User: How does this starting nanobody sit on its target, the BRCT domain of Bartonella tribocorum DNA ligase?

Target: TASSPIAEKIIVFTGTLAHMSRDEAKALAERLGAKTSGSLSKKTDLLVAGPGAGSKLTKAQEFGVQVIDEEAWMRLIKGHNI

Nanobody: QLQLVESGGGLVQAGGSLRLSCTASGRYSLIGWFRQGPGKEREFVALIFYRGGATYYADSVKGRFTISRDNAKNTLYLQMNSLKSEDTAVYYCAAYRFDPRTKKLLDYWGKGTRVTVSS

Predicted starting complex, target first:
């Protein structure tokens, strides 16, 4: 239960996701102990970016926020503590 | 609301195969299989996402188990091959449905189906 790989991380989702809506992704992340936000900041630990990511991707690069794609996100959450 | 009914469990010899089914009464965001062996905590086995059909497996079953679905029947399957005694467990179907009012995933669980693998 305490072994979630994203517990306490601040995660932002952007762009179009193939396997779930952004609202579903946020809900799943929060179920696994993460905090989610609609806006990117220097406090953001992880940006999950689908196609069409836009300005949040640019800000993540400027702030040095780790960026992963949806496939990496899916691997990160693969059934642990869901 | 969402009901899940498992079937297909039984007694099987080590090395054998068995196919589990789970019929869902409604829509879900992701659905999968969990199991609880004697004296053990419930553990993840496999899951599949509704959109796109991405699948994920616990390392202990990868290569031996295959999750699949029939969307027309709203039915989930777990094909279990090369079964081992450690696969003995009650297998549960579980689904997660997004509730747009609360912005939360709600989980729903079946009653389970027992699989016993004899040596």
């Amino acid at each position: 239960t305490a072994s979630s790989p994203i517990a306490e991380k601040i995660i932002v989702f952007t762009g179009t996701l193939a396997h779930m809506s952004r609202d579903e992704a946020k809900a799943l992340a929060e179920r696994l102990g993460a905090k989610t936000s609609g806006s990117l900041s220097k406090k953001t630990d992880l940006l999950v970016a689908g196609p069409g990511a836009g300005s949040k991707l640019t800000k993540a690069q400027e702030f040095g926020v780790q960026v992963i794609d949806e496939e990496a996100w899916m691997r990160l959450i693969k059934g642990h503590n869901i | 609301q969402l009901q899940l009914v498992e079937s297909g469990g039984g007694l099987v010899q080590a090395g054998g195969s068995l196919r589990l089914s789970c019929t869902a009464s409604g829509r879900y965001s992701l659905i999968g299989w969990f199991r609880q062996g004697p004296g053990k905590e419930r553990e993840f086995v496999a899951l599949i996402f509704y959109r796109g059909g991405a699948t994920y497996y616990a390392d202990s079953v990868k290569g031996r188990f295959t999750i699949s679905r029939d969307n027309a029947k709203n039915t989930l399957y777990l094909q279990m091959n090369s079964l081992k005694s450690e696969d003995t467990a009650v297998y549960y179907c579980a689904a997660y449905r997004f509730d747009p009012r609360t912005k939360k995933l709600l989980d729903y669980w079946g009653k389970g189906t027992r699989v016993t693998v004899s040596s």

Reply: With each chain numbered sequentially, the binder's CDR3 loop lies against the target helix bearing D23, E24, A27, L28 and R31. CDR2 meets target H19, M20 and M74, while CDR1 reaches E24 and I82. All structures and effects on binding here come from computation rather than measurement.

User: What does the first step, Y96W in CDR3, do?

Reply: Predicted binding is essentially unchanged. Both rings rest against target R31 and I82, though tryptophan lacks tyrosine's hydrogen bond to the I82 backbone. The starting design remains the template, the best so far.

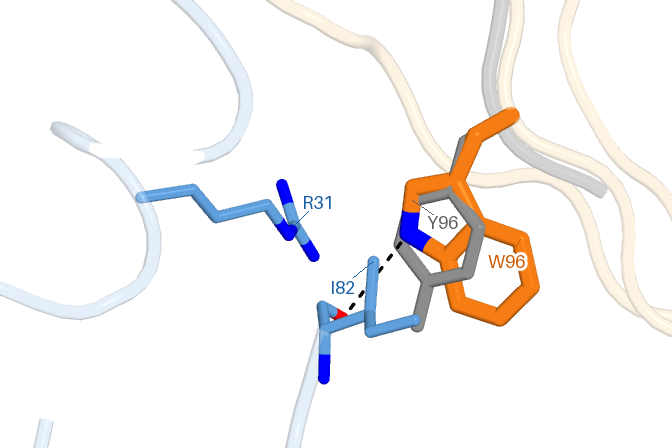
Y96W beside target R31 and I82, with the old side chain gray, the new one orange and target residues blue. Dashes in these pictures mark polar contacts in a single prediction; only those that persist from model to model count as bonds in the text.

User: And D107W, later in that loop?

Reply: Predicted affinity decreases sharply. Aspartate forms a salt bridge with target R31, which a bulky, neutral ring cannot replace. That may be why the variant has no reliable placement.

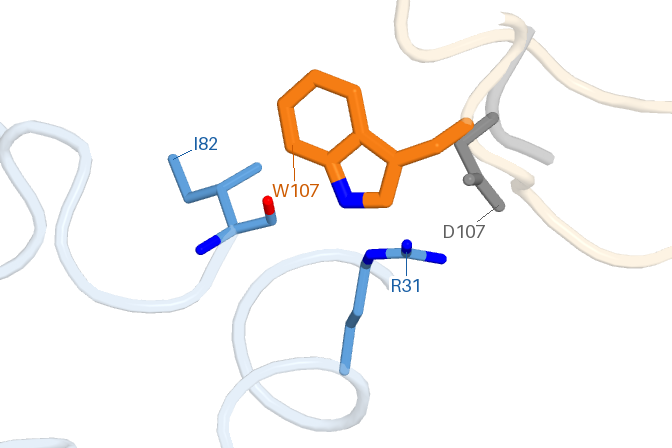
D107W overlaid on the template's pose, near target R31 and I82.

User: What about F49Y in CDR2?

Reply: It ranks far higher and becomes the template. The ring keeps target H19, M20 and M74, leaves L28, and gains a hydrogen bond to N81, presumably through its new hydroxyl. The wider interface shifts too: binder L30, F34 and F44 pick up target N81, I82 and K78, respectively, while binder S29 and R51 lose hydrogen bonds. The gain may therefore reflect more than the new bond.

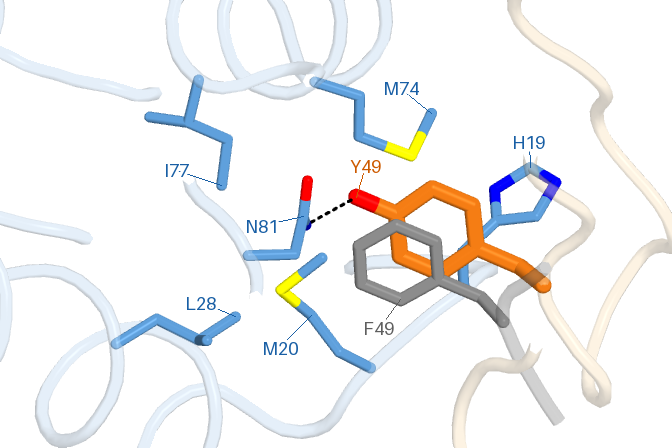
F49Y among target H19, M20, L28, M74 and N81.

User: How does S29R in CDR1 fare?

Reply: Predicted binding is reduced. Serine only grazes target E24, whereas arginine forms a salt bridge with it and a hydrogen bond to the H19 backbone. However, binder R51 loses target H19 and M20, and binder A54 loses H19, which may outweigh the gains.

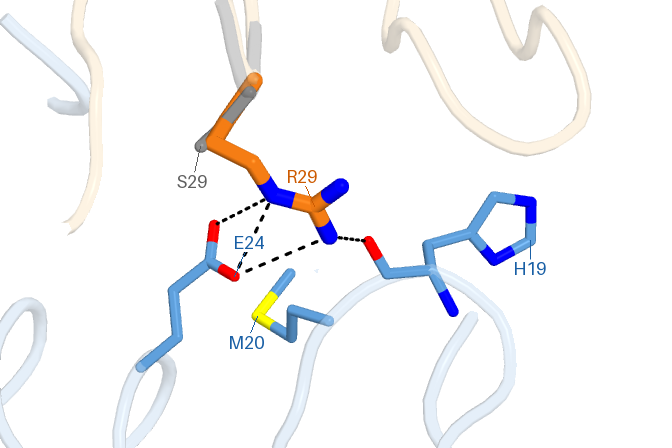
S29R with target H19, M20 and E24.

User: What happens with F98I in CDR3?

Reply: This substitution is predicted to impair binding severely. Phenylalanine lies across target D23, E24 and A27, and branched isoleucine probably cannot cover that helix surface as a flat ring does. No dependable pose emerges.

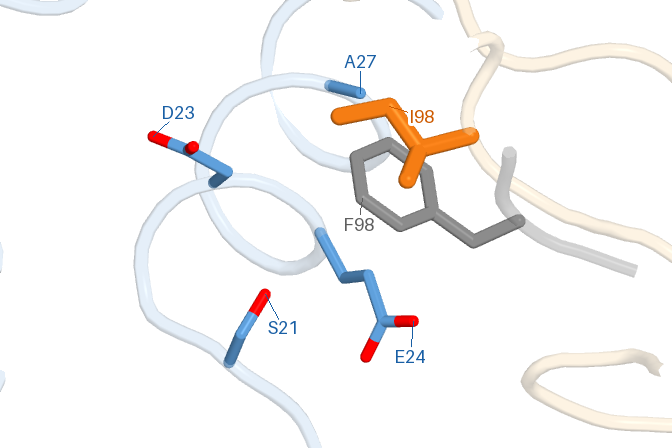
F98I beside target D23, E24 and A27.

User: And Y49R?

Reply: It ranks far lower, with its position on the target uncertain. A flexible, charged chain seems a poor replacement for a ring that nestles against target H19, M20 and M74 while bonding to N81.

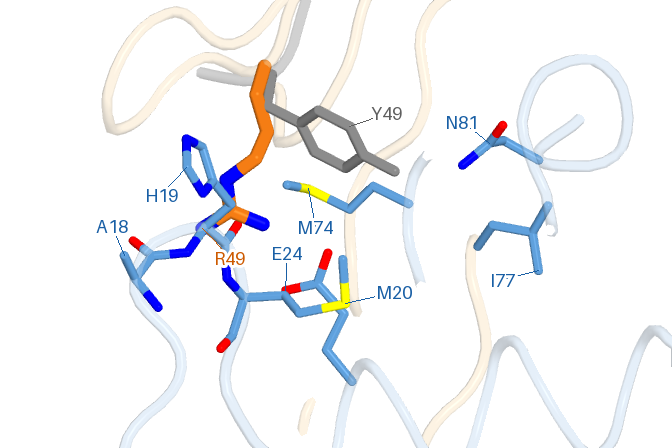
Y49R overlaid on the template's pose, among target H19, M20, M74 and N81.

User: What does L105E in CDR3 do?

Reply: Predicted affinity decreases steeply. Leucine sits against target A27, L28 and R31. Glutamate could in principle pair with R31, but placing a charge on this largely nonpolar patch probably costs more. The variant's own contacts are unresolved.

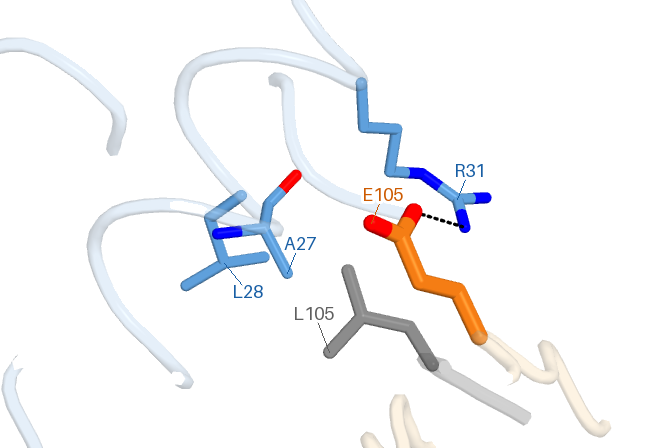
L105E near target A27, L28 and R31.

User: What about Y96W on the current template?

Reply: This time predicted binding is greatly reduced. In this template, Y96 hydrogen-bonds to target E24 and touches L28. Tryptophan instead sits by R31 and I82, while binder L30 and F34 lose their hold on the target's C-terminal end. A substitution tolerated earlier can evidently become costly once the residue has different partners.

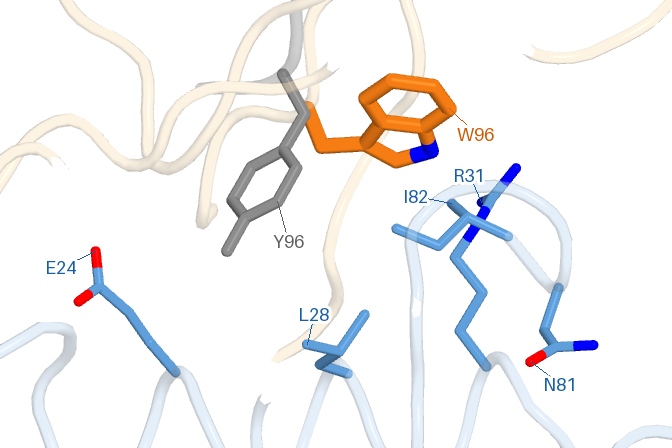
Y96W with target E24, L28, R31, N81 and I82.

User: And A54G in CDR2?

Reply: The design ranks far lower and cannot be placed with confidence. Alanine's methyl group touches target H19. Glycine removes that group and may also loosen the loop.

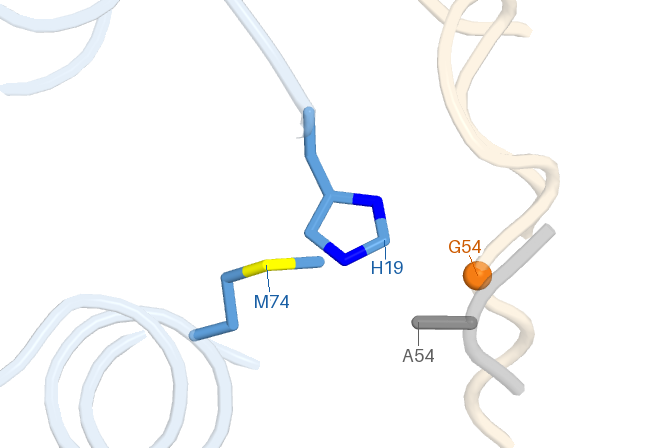
A54G near target H19 and M74.

User: How does Y96P compare?

Reply: It is predicted to diminish binding markedly. Proline touches target I82, giving up E24 and L28, and binder A54 loses target H19 amid other shifts. Both replacements for Y96 on this template forfeit the E24 hydrogen bond and L28 contact, suggesting that these matter.

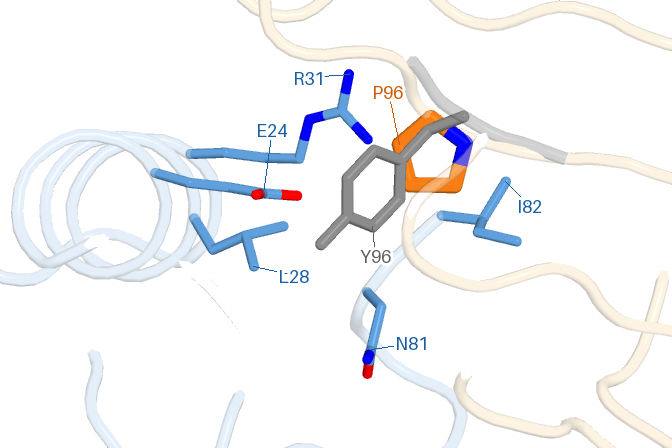
Y96P with target E24, L28 and I82.

User: What does S29H do?

Reply: Predicted affinity increases, and this becomes the template, with F49Y retained. Histidine rests against target E24, which serine hardly reaches. Binder R51 loses target M20, but both R51 and A54 keep H19. The compact ring plausibly adds contact with less disruption than arginine causes.

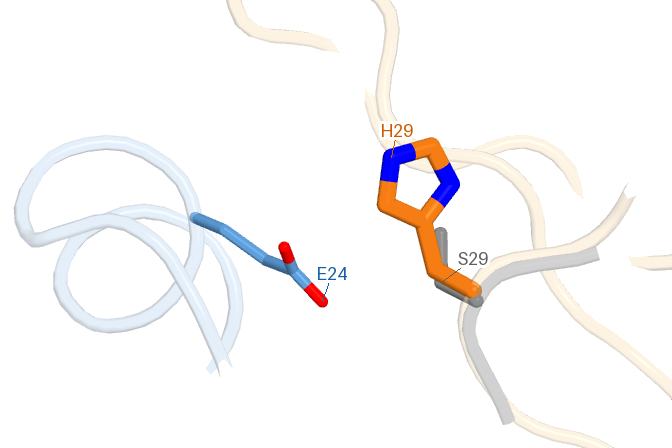
S29H beside target E24.

User: And L30T next door?

Reply: Predicted binding is much reduced, and no trustworthy pose is found. Leucine contacts target N81 and I82, and threonine is probably too short and polar to do the same.

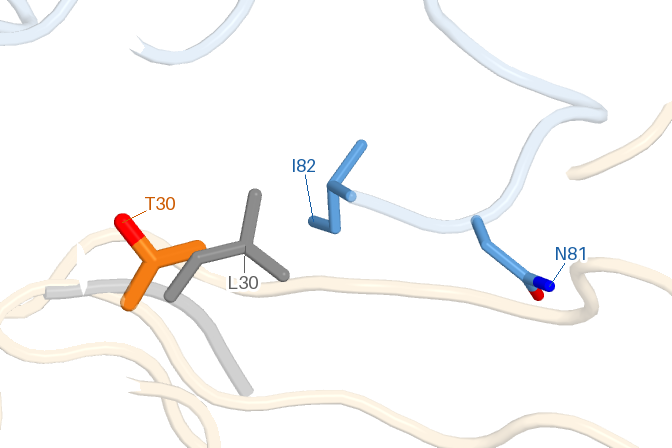
L30T near target N81 and I82.

User: What about L30F?

Reply: It also ranks far lower, again without a settled placement. Phenylalanine is hydrophobic but larger and more rigid, so the fit against target N81 and I82 seems to depend on leucine's shape as well as its greasiness.

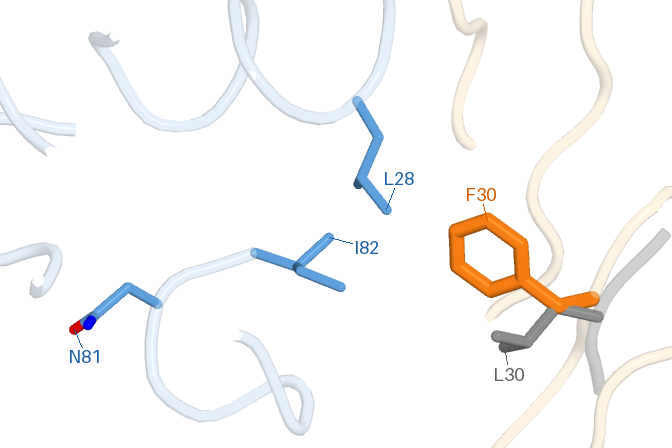
L30F with target L28, N81 and I82.

User: What happens with Y49F?

Reply: This reversal is predicted to impair binding. The ring still meets target H19, M20 and M74, but the N81 hydrogen bond disappears. Binder R51 regains a backbone hydrogen bond to H19, apparently too little to compensate. This supports a role for the tyrosine hydroxyl.

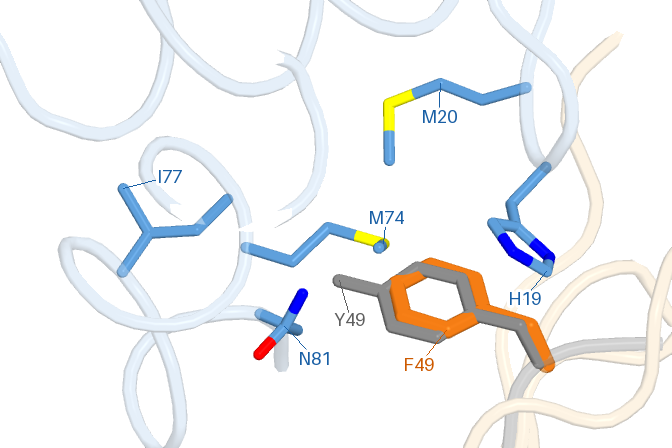
Y49F among target H19, M20, M74 and N81.

User: How does R51Q in CDR2 fare?

Reply: Predicted affinity decreases greatly, and the binding pose becomes uncertain. Arginine's only contact in the template is with target H19, which does not readily explain so large a loss.

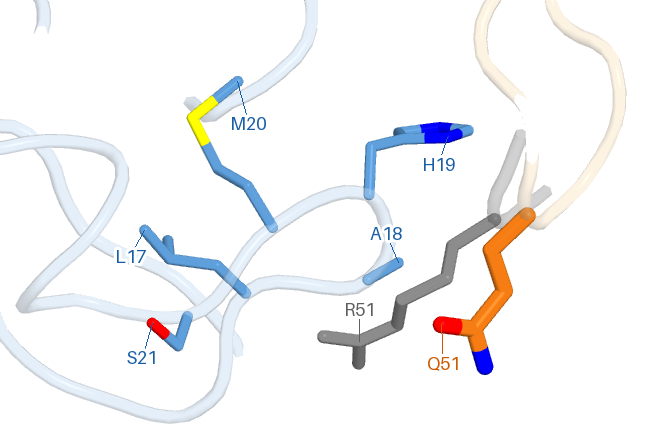
R51Q beside target L17, H19 and M20.

User: And F98R?

Reply: It ranks far below the template. Target D23 and E24 might seem to invite a positive charge, yet the variant finds no convincing fit. As with isoleucine, the likely cost is losing the ring that covers those residues and A27.

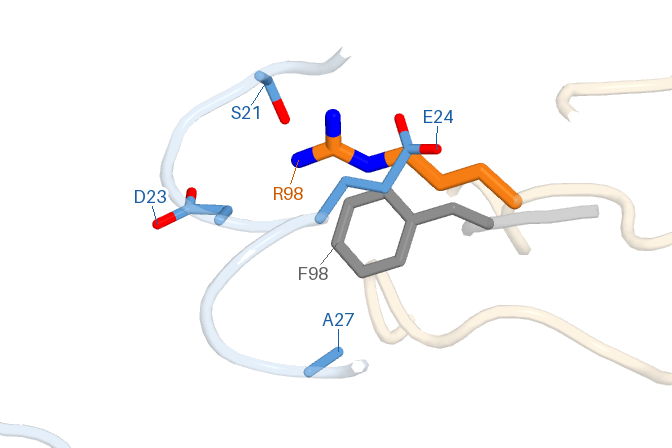
F98R overlaid on the template's pose, near target D23, E24 and A27.

User: Which design is best overall?

Reply: S29H+F49Y, which ranks far higher than the start and has a confidently predicted interface.

Its sequence: QLQLVESGGGLVQAGGSLRLSCTASGRYHLIGWFRQGPGKEREFVALIYYRGGATYYADSVKGRFTISRDNAKNTLYLQMNSLKSEDTAVYYCAAYRFDPRTKKLLDYWGKGTRVTVSS

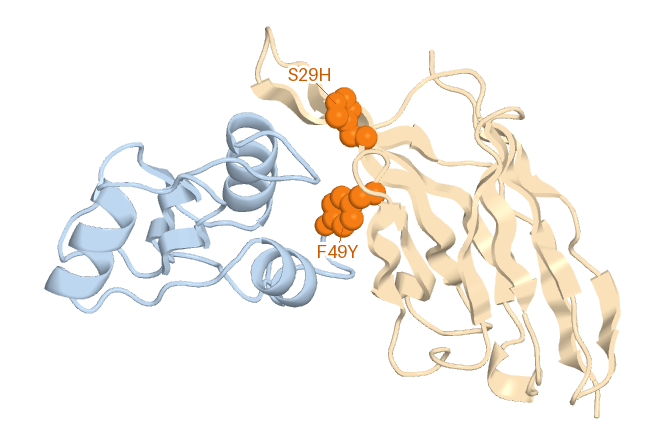
The final complex, with the target pale blue, the binder pale orange, and binder H29 and Y49 as orange spheres.

User: What does this target want from a binder?

Reply: The predictions favor tyrosines that combine packing with a hydrogen bond: binder Y49 against target H19, M20, M74 and N81, and binder Y96 against E24 and L28. They also favor a flat ring at binder position 98, leucine at 105 on the target helix, leucine at 30 by the C-terminus, and histidine at 29 beside target E24. Binder R51 and A54 are best kept against target H19, and binder D107 paired with R31. Salt bridges from binder K103 to target D23 and binder D59 to target K78 also appear, though no step tests them.

The predictions disfavor charges at binder packing positions 49, 98 and 105, resizing L30, glycine at 54, and gaining a contact at the expense of those around target H19.